Designing a minibinder against an NlpC/P60 domain

The target is an NlpC/P60 domain-containing protein from Candidatus Woykebacteria, and the sequence used here may cover just one domain of it. Its binding site combines aromatic side chains with charged residues and a stretch of accessible loop backbone.

Target sequence: MNRQEKTRKVVETAKKYLEVPYKRNAKFYEAPHFFNCSTFTRFVYEKIGKDLPKKAITQSMQGRKVKAKNIKIGDLVFIRGNRGYYNSQFPDGIGHVGIYVGENKIISARGRYKKVTEEKLKNYLKKEQFRVIKRFL

Starting minibinder, 67 residues: QLEAALRLIEDDSGDFSEARRQILLAAAQLTPEQERRYEELRRRGRAVGNEYLEDLVEQRAREAAQQ

In silico complex, binder last:
Amino acid sequence: MNRQEKTRKVVETAKKYLEVPYKRNAKFYEAPHFFNCSTFTRFVYEKIGKDLPKKAITQSMQGRKVKAKNIKIGDLVFIRGNRGYYNSQFPDGIGHVGIYVGENKIISARGRYKKVTEEKLKNYLKKEQFRVIKRFL
Amino acid sequence: QLEAALRLIEDDSGDFSEARRQILLAAAQLTPEQERRYEELRRRGRAVGNEYLEDLVEQRAREAAQQ
Repeated sequence: MNRQEKTRKVVETAKKYLEVPYKRNAKFYEAPHFFNCSTFTRFVYEKIGKDLPKKAITQSMQGRKVKAKNIKIGDLVFIRGNRGYYNSQFPDGIGHVGIYVGENKIISARGRYKKVTEEKLKNYLKKEQFRVIKRFL
Repeated sequence: QLEAALRLIEDDSGDFSEARRQILLAAAQLTPEQERRYEELRRRGRAVGNEYLEDLVEQRAREAAQQ
């Protein structure tokens, strides 16, 4: 599968599972019946042969860093969320991740909405929320 | 075996090597039913298979601590 085909598959998979219930402690083997933010990204990327680590904070430490102005479809956008997890690289905390699907839209499994949902990219880029964008494609 | 596997579980570095899998598998000590479930999950992918093993290892550790 070339890069264009992988990109299409990422978007297709993310959209296919819109509305699937959110479960905070979802296990990866409960996908695709339940997701949390990081099992959702793991599931989508599994479909293109990419194994992501379990936690959003660990996912944020991998891949290639991308500036917001250079964001492309498939990029993972990491934010503080409601509750952040901390380490030496992110002392301000990372607690949520979403997938950029183009047209200024992010799809993620979102605790606030209790489901896989679509949000505006601008909400993820707010100063108090935004942490990093990473590319795995 | 159990303690080494628990240390691996704490390491979320994205290690999907066969060595990691074998340590998890040995520590999980699957029943025949769990082995069937594991094989199904493993066919889907190594990350989902490993996570099933990790949960069983953690369960055994909790049971051992209660003894």

On the target, Phe28 and Tyr29 form the aromatic patch, with Lys27, Arg42 and Glu46 as charged neighbours. The loop runs through Asp51 to Lys55 and is followed by Thr58 and Gln62. The binder meets the patch with its third and fourth helices, and the target loop mainly with a loop of its own. All structures and binding outcomes described here come from computation, and none has been measured. Each mutant is made from the running best, initially the starting design, and compared with it.

The Y52K mutant is predicted to bind far worse than the running best. Tyr52, on the binder's fourth helix, rests against target Tyr29. With lysine there, the binder cannot be placed reliably on the target. A flexible, charged chain is probably a poor substitute for a ring against this aromatic surface.

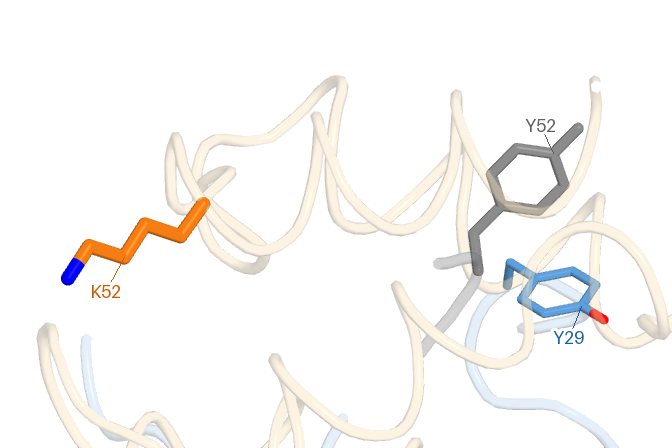
Y52K overlaid on the earlier pose near target Tyr29, with the old side chain gray, the new one orange and target residues blue. These views use one predicted model apiece and draw its polar contacts as dashes; only those that persist from model to model count as bonds in the text.

Following G45S, the target is expected to be bound much more weakly. Binder Gly45 lies in the turn between the third and fourth helices and only grazes target Glu46. The mutant has no well-defined binding position. So small a contact hardly explains this, but the turn may need glycine's backbone freedom or small size.

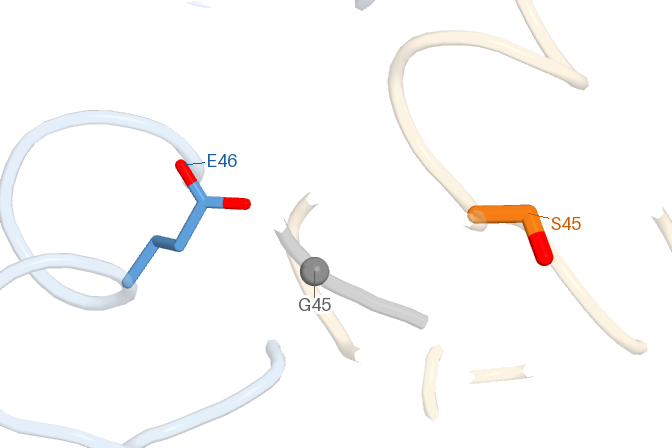
G45S overlaid on the earlier pose, beside target Glu46.

With L41I applied, modelled binding is reduced. Leu41, on the binder's third helix, lies against target Tyr29, and isoleucine does too, so the contacts do not explain the loss. Isoleucine branches closer to the backbone, which may suit the helix or the ring less well.

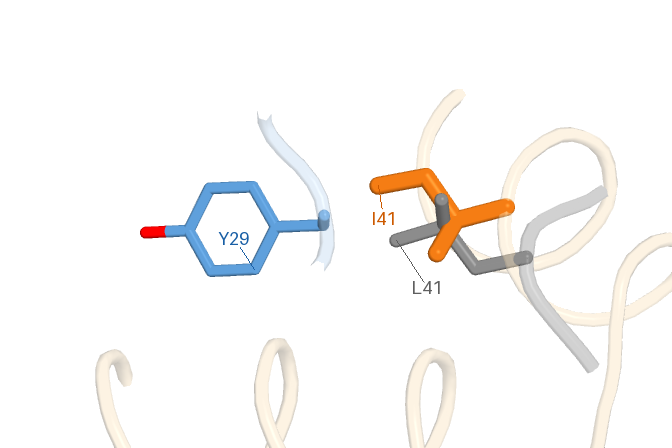
L41I beside target Tyr29.

What R44M/E51Y does to predicted binding is reduce it sharply. Binder Arg44 hydrogen-bonds to the backbone of target Phe28 and Ala31, touches Phe43 and forms a salt bridge with Glu46. Binder Glu51 lies against both rings of the target patch, bonds to the Phe28 backbone and pairs with Arg42. The mutant yields no dependable complex. Removing both charged groups is a likely cause, though their shares cannot be separated.

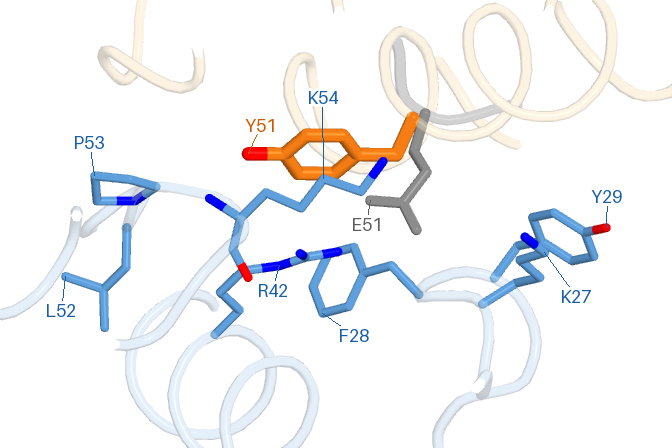
E51Y among target residues including Phe28, Tyr29 and Arg42.

Following F16V, the target is predicted to be bound better than by the running best. In the binder's loop, valine keeps the contact that phenylalanine makes with target Asp51. Elsewhere, binder Arg44 loses its bond to the target Phe28 backbone and its salt bridge with Glu46, and binder Arg46 loses its salt bridge with target Asp51. These losses do not explain a gain, although a smaller side chain may fit more easily beside the target loop. F16V is carried forward.

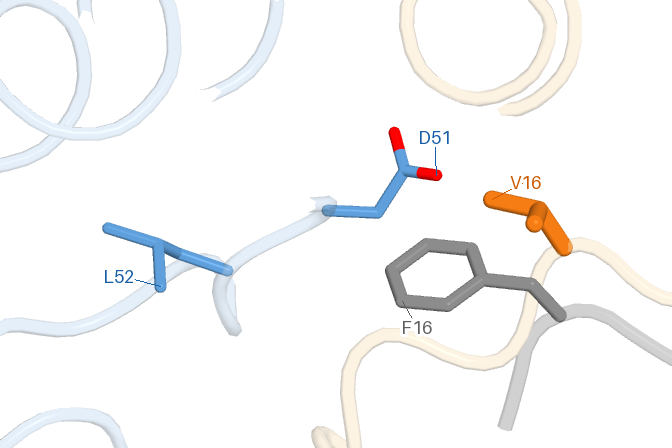
F16V beside target Asp51 and Leu52.

With A47K/Y52R applied, computed binding falls steeply. On the binder's fourth helix, Ala47 sits against target Phe28 and Tyr52 against target Tyr29. Once both become long and positive, no trustworthy arrangement emerges. The result agrees with Y52K in suggesting that the tyrosine matters, but it does not isolate the effect of A47K.

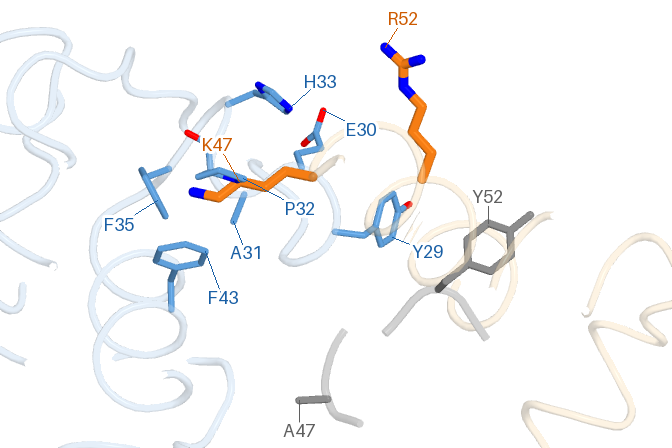
A47K/Y52R overlaid on the earlier pose, with target residues including Tyr29, Pro32 and Phe43.

The predicted effect of G14V is a large loss of binding. Gly14, in the binder's loop, lightly touches target Asp51, Leu52 and Pro53, whereas valine brushes only Asp51. Its neighbours suffer too: binder Asp12 loses its hydrogen bond to the target Lys55 backbone, Ser13 its bond to target Gln62, and Val16 its contact with target Asp51. The added side chain seems to displace the loop.

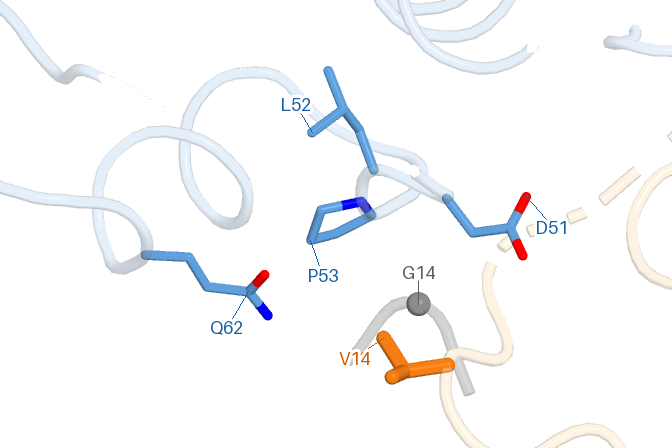
G14V with target Asp51, Leu52, Pro53 and Gln62.

Following G14Y/R44V, the target is expected to be bound far less well. In the running best, binder Gly14 skims the target loop and Arg44 bonds to the backbone of target Tyr29 and Ala31. The mutant's placement is uncertain. Tyrosine may crowd the loop, and valine's side chain cannot donate hydrogen bonds, so either mutation could be responsible.

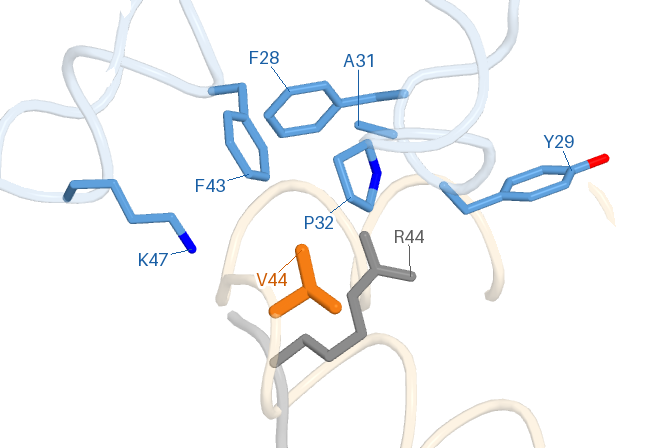
R44V among target residues including Phe28, Tyr29 and Ala31.

With R44K/A47R applied, modelled binding is greatly reduced. Lysine keeps the charge of binder Arg44 but lacks its guanidinium group, which is well suited to bonding with target backbone carbonyls. Arginine adds bulk where binder Ala47 meets target Phe28. The mutant finds no clear seat on the target, and neither mutation can be blamed alone.

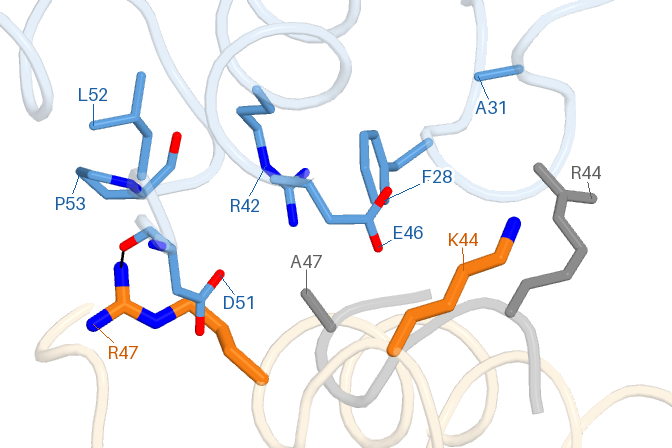
R44K/A47R with target residues including Phe28, Ala31 and Glu46.

What S13G does to computed binding is weaken it severely. Binder Ser13 hydrogen-bonds to target Gln62 through its backbone, which glycine could in principle also do. Yet glycine makes only glancing contact with target Pro53 and Gln62. Binder Asp12 also loses its bond to target Lys55 and its packing against Thr58, while binder Glu51 leaves target Tyr29. Serine probably helps hold the loop in shape.

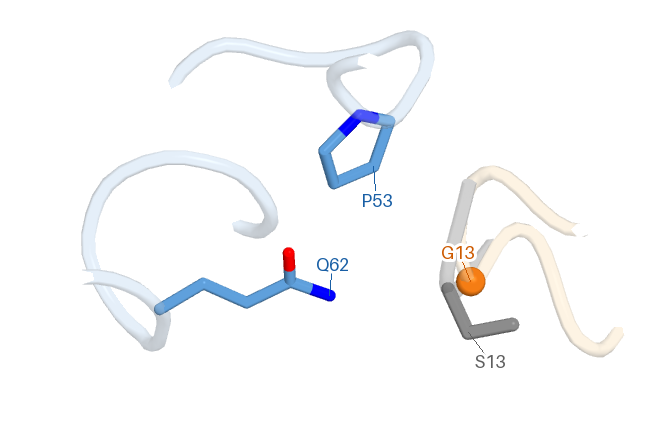
S13G beside target Pro53 and Gln62.

Following D12V, the target is predicted to be bound far worse. Binder Asp12 nestles against target Pro53, Lys54 and Thr58, hydrogen-bonding to Thr58 and to the backbone of Lys54 and Lys55. Valine's side chain can make none of these bonds, which plausibly explains why no convincing complex appears.

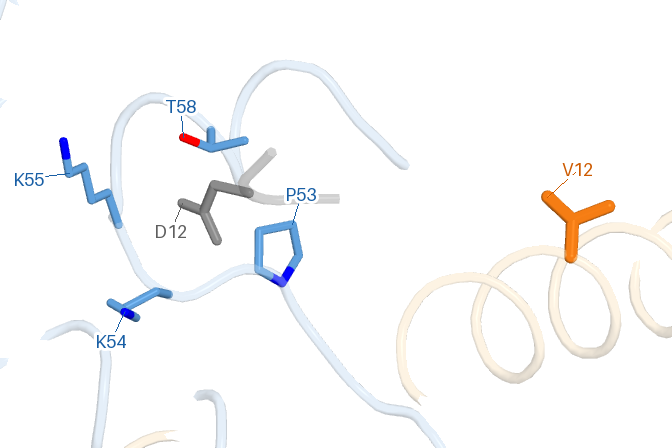
D12V overlaid on the earlier pose, with target Pro53, Lys54, Lys55 and Thr58.

With D12N applied, expected binding is much reduced, and the binder's position is again unresolved. Asparagine has nearly the shape of aspartate, but it is neutral and exchanges one hydrogen-bond acceptor for a donor. The target's Lys54 and Lys55 backbone and Thr58 hydroxyl therefore appear to favor a carboxylate over a group that is merely polar.

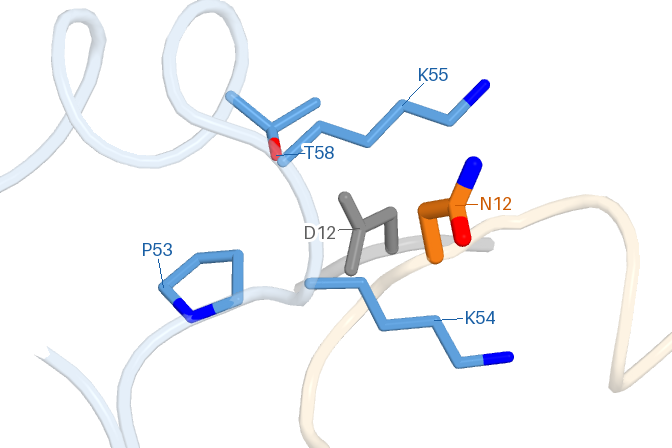
D12N with target Pro53, Lys54, Lys55 and Thr58.

The L41K mutant lowers predicted binding by a wide margin. Binder Leu41 offers target Tyr29 a nonpolar surface, and with lysine the binder has no settled placement. Together with L41I, this suggests that both the shape and the hydrophobic character of leucine count here.

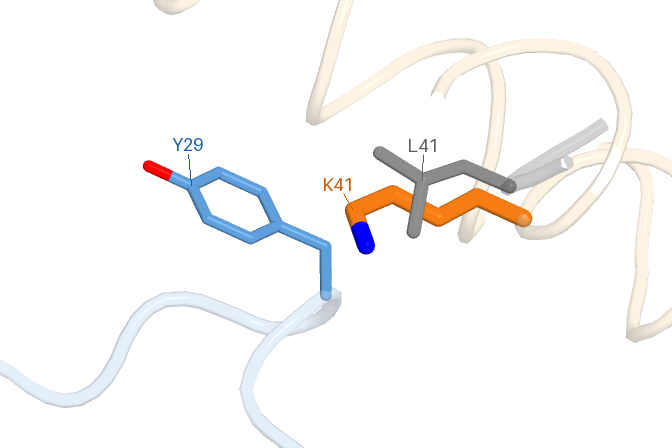
L41K beside target Tyr29.

Following E54M, the target is expected to be held much more weakly. Glu54, on the binder's fourth helix, forms a salt bridge with the target's Lys54. Uncharged methionine cannot do so, and the mutant lacks a reliable binding mode. This charge pair may help tie the helix to the target loop.

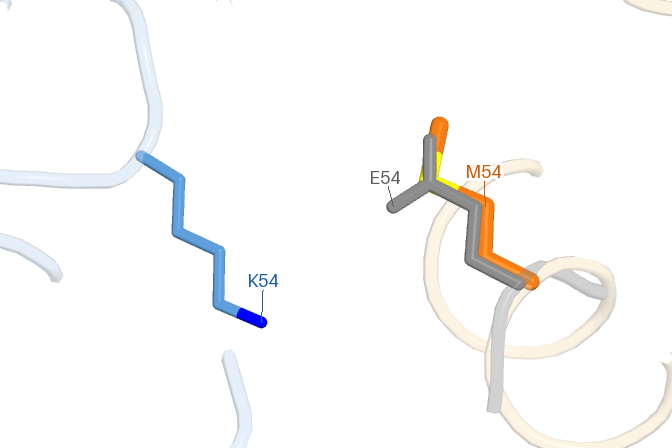
E54M beside target Lys54.

With D12Q/E54D applied, computed binding drops heavily. Glutamine lengthens and neutralizes binder Asp12 where it bonds to the target loop, while aspartate shortens the reach of binder Glu54 toward target Lys54. No credible complex results. The earlier Asp12 mutants suggest that D12Q could suffice for the loss, so tolerance of E54D remains unknown.

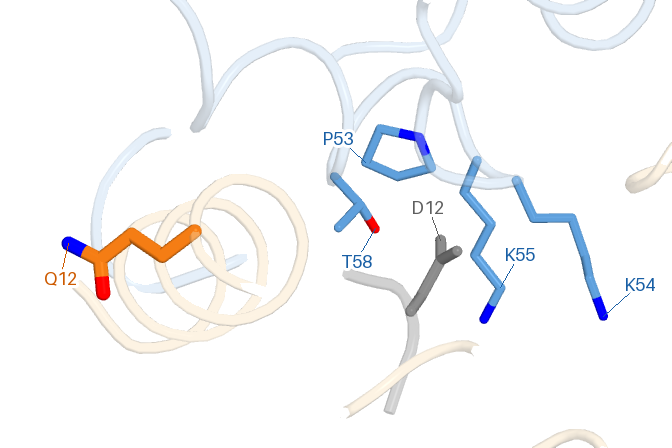
D12Q overlaid on the earlier pose, with target Pro53, Lys54, Lys55 and Thr58.

What D11Q/V48A does to predicted binding is improve it. Position 11 in the binder's loop makes no lasting target contact as either aspartate or glutamine. On the fourth helix, Val48 touches target Phe28 and Tyr29, while alanine touches only Tyr29. Alanine may favor the helix or ease its fit, and removing a charge from the acidic binder loop may help indirectly. The contacts do not show which mutation matters, and both are carried forward.

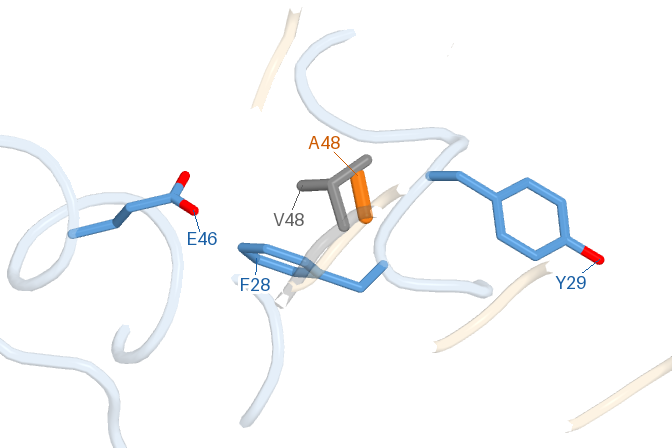
V48A with target Phe28, Tyr29 and Glu46.

Following G14I, the target is predicted to be bound far worse than by the new running best. Isoleucine keeps none of the light contacts that binder Gly14 makes with the target loop. Binder Asp12 loses its packing against target Pro53 and Lys54 and its bond to the Lys54 backbone. Binder Arg44 regains contact with target Phe43 and a salt bridge with Glu46, but these apparently cannot offset the disturbed loop.

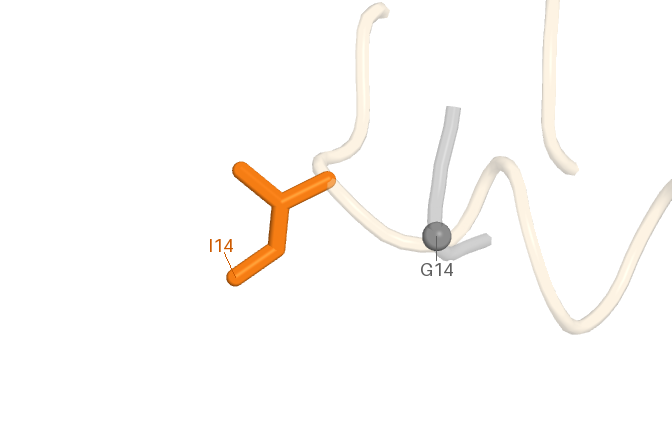
G14I with the earlier binder overlaid on the new pose and no target residue near enough to draw.

With G14D applied, modelled binding is strongly reduced. The new aspartate only brushes target Pro53 and Lys54. Binder Asp12 gains a salt bridge with target Lys54 but suffers the same losses as in G14I, and binder Arg44 makes the same gains. Since both nonpolar and acidic replacements do badly, position 14 probably depends on glycine's small size or backbone flexibility.

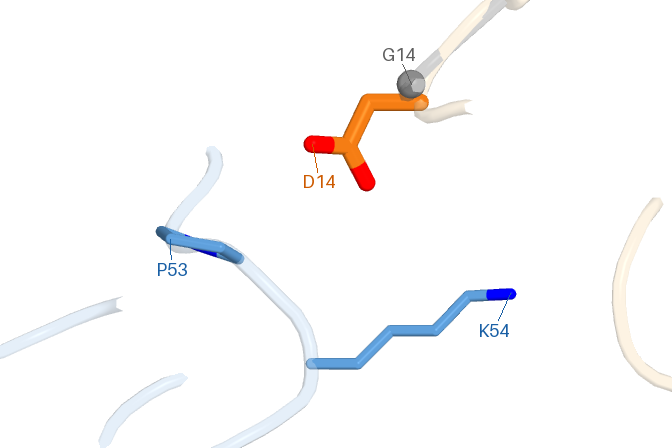
G14D with the earlier binder overlaid on the new pose, beside target Pro53 and Lys54.

The best design overall is D11Q/F16V/V48A. It is predicted to bind far better than the starting design, and its interface is modelled with confidence.

Final sequence: QLEAALRLIEQDSGDVSEARRQILLAAAQLTPEQERRYEELRRRGRAAGNEYLEDLVEQRAREAAQQ

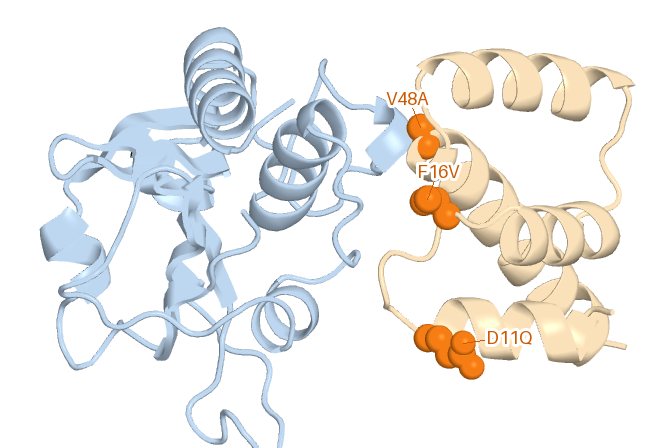
The final complex, with the target pale blue, the binder pale orange and the side chains that differ from the start as orange spheres.

At the target loop, the predictions favor an aspartate at binder position 12, bonding to target Thr58 and the backbone of Lys54 and Lys55. Binder Ser13 and Gly14 seem to keep it in position, and valine is preferred to phenylalanine at position 16. Around target Phe28 and Tyr29, the favored binder presents Leu41, Tyr52 and small alanines at 47 and 48, although Ala48 is tested only alongside Gln11. It also keeps Arg44 for bonding to the target backbone and Gly45 in the turn. Binder Glu51, Glu54 and Asp55 pair with target Arg42, Lys54 and Lys27 respectively, and of these three only Glu54 is tested by a single mutation.

The predictions argue against positive side chains in place of the binder's Leu41 or Tyr52, larger residues in place of Gly14 or Gly45, glycine at position 13, and loss of the acids at 12 and 54. They favor keeping the binder's loop closely seated on the target backbone, even over gaining extra salt bridges.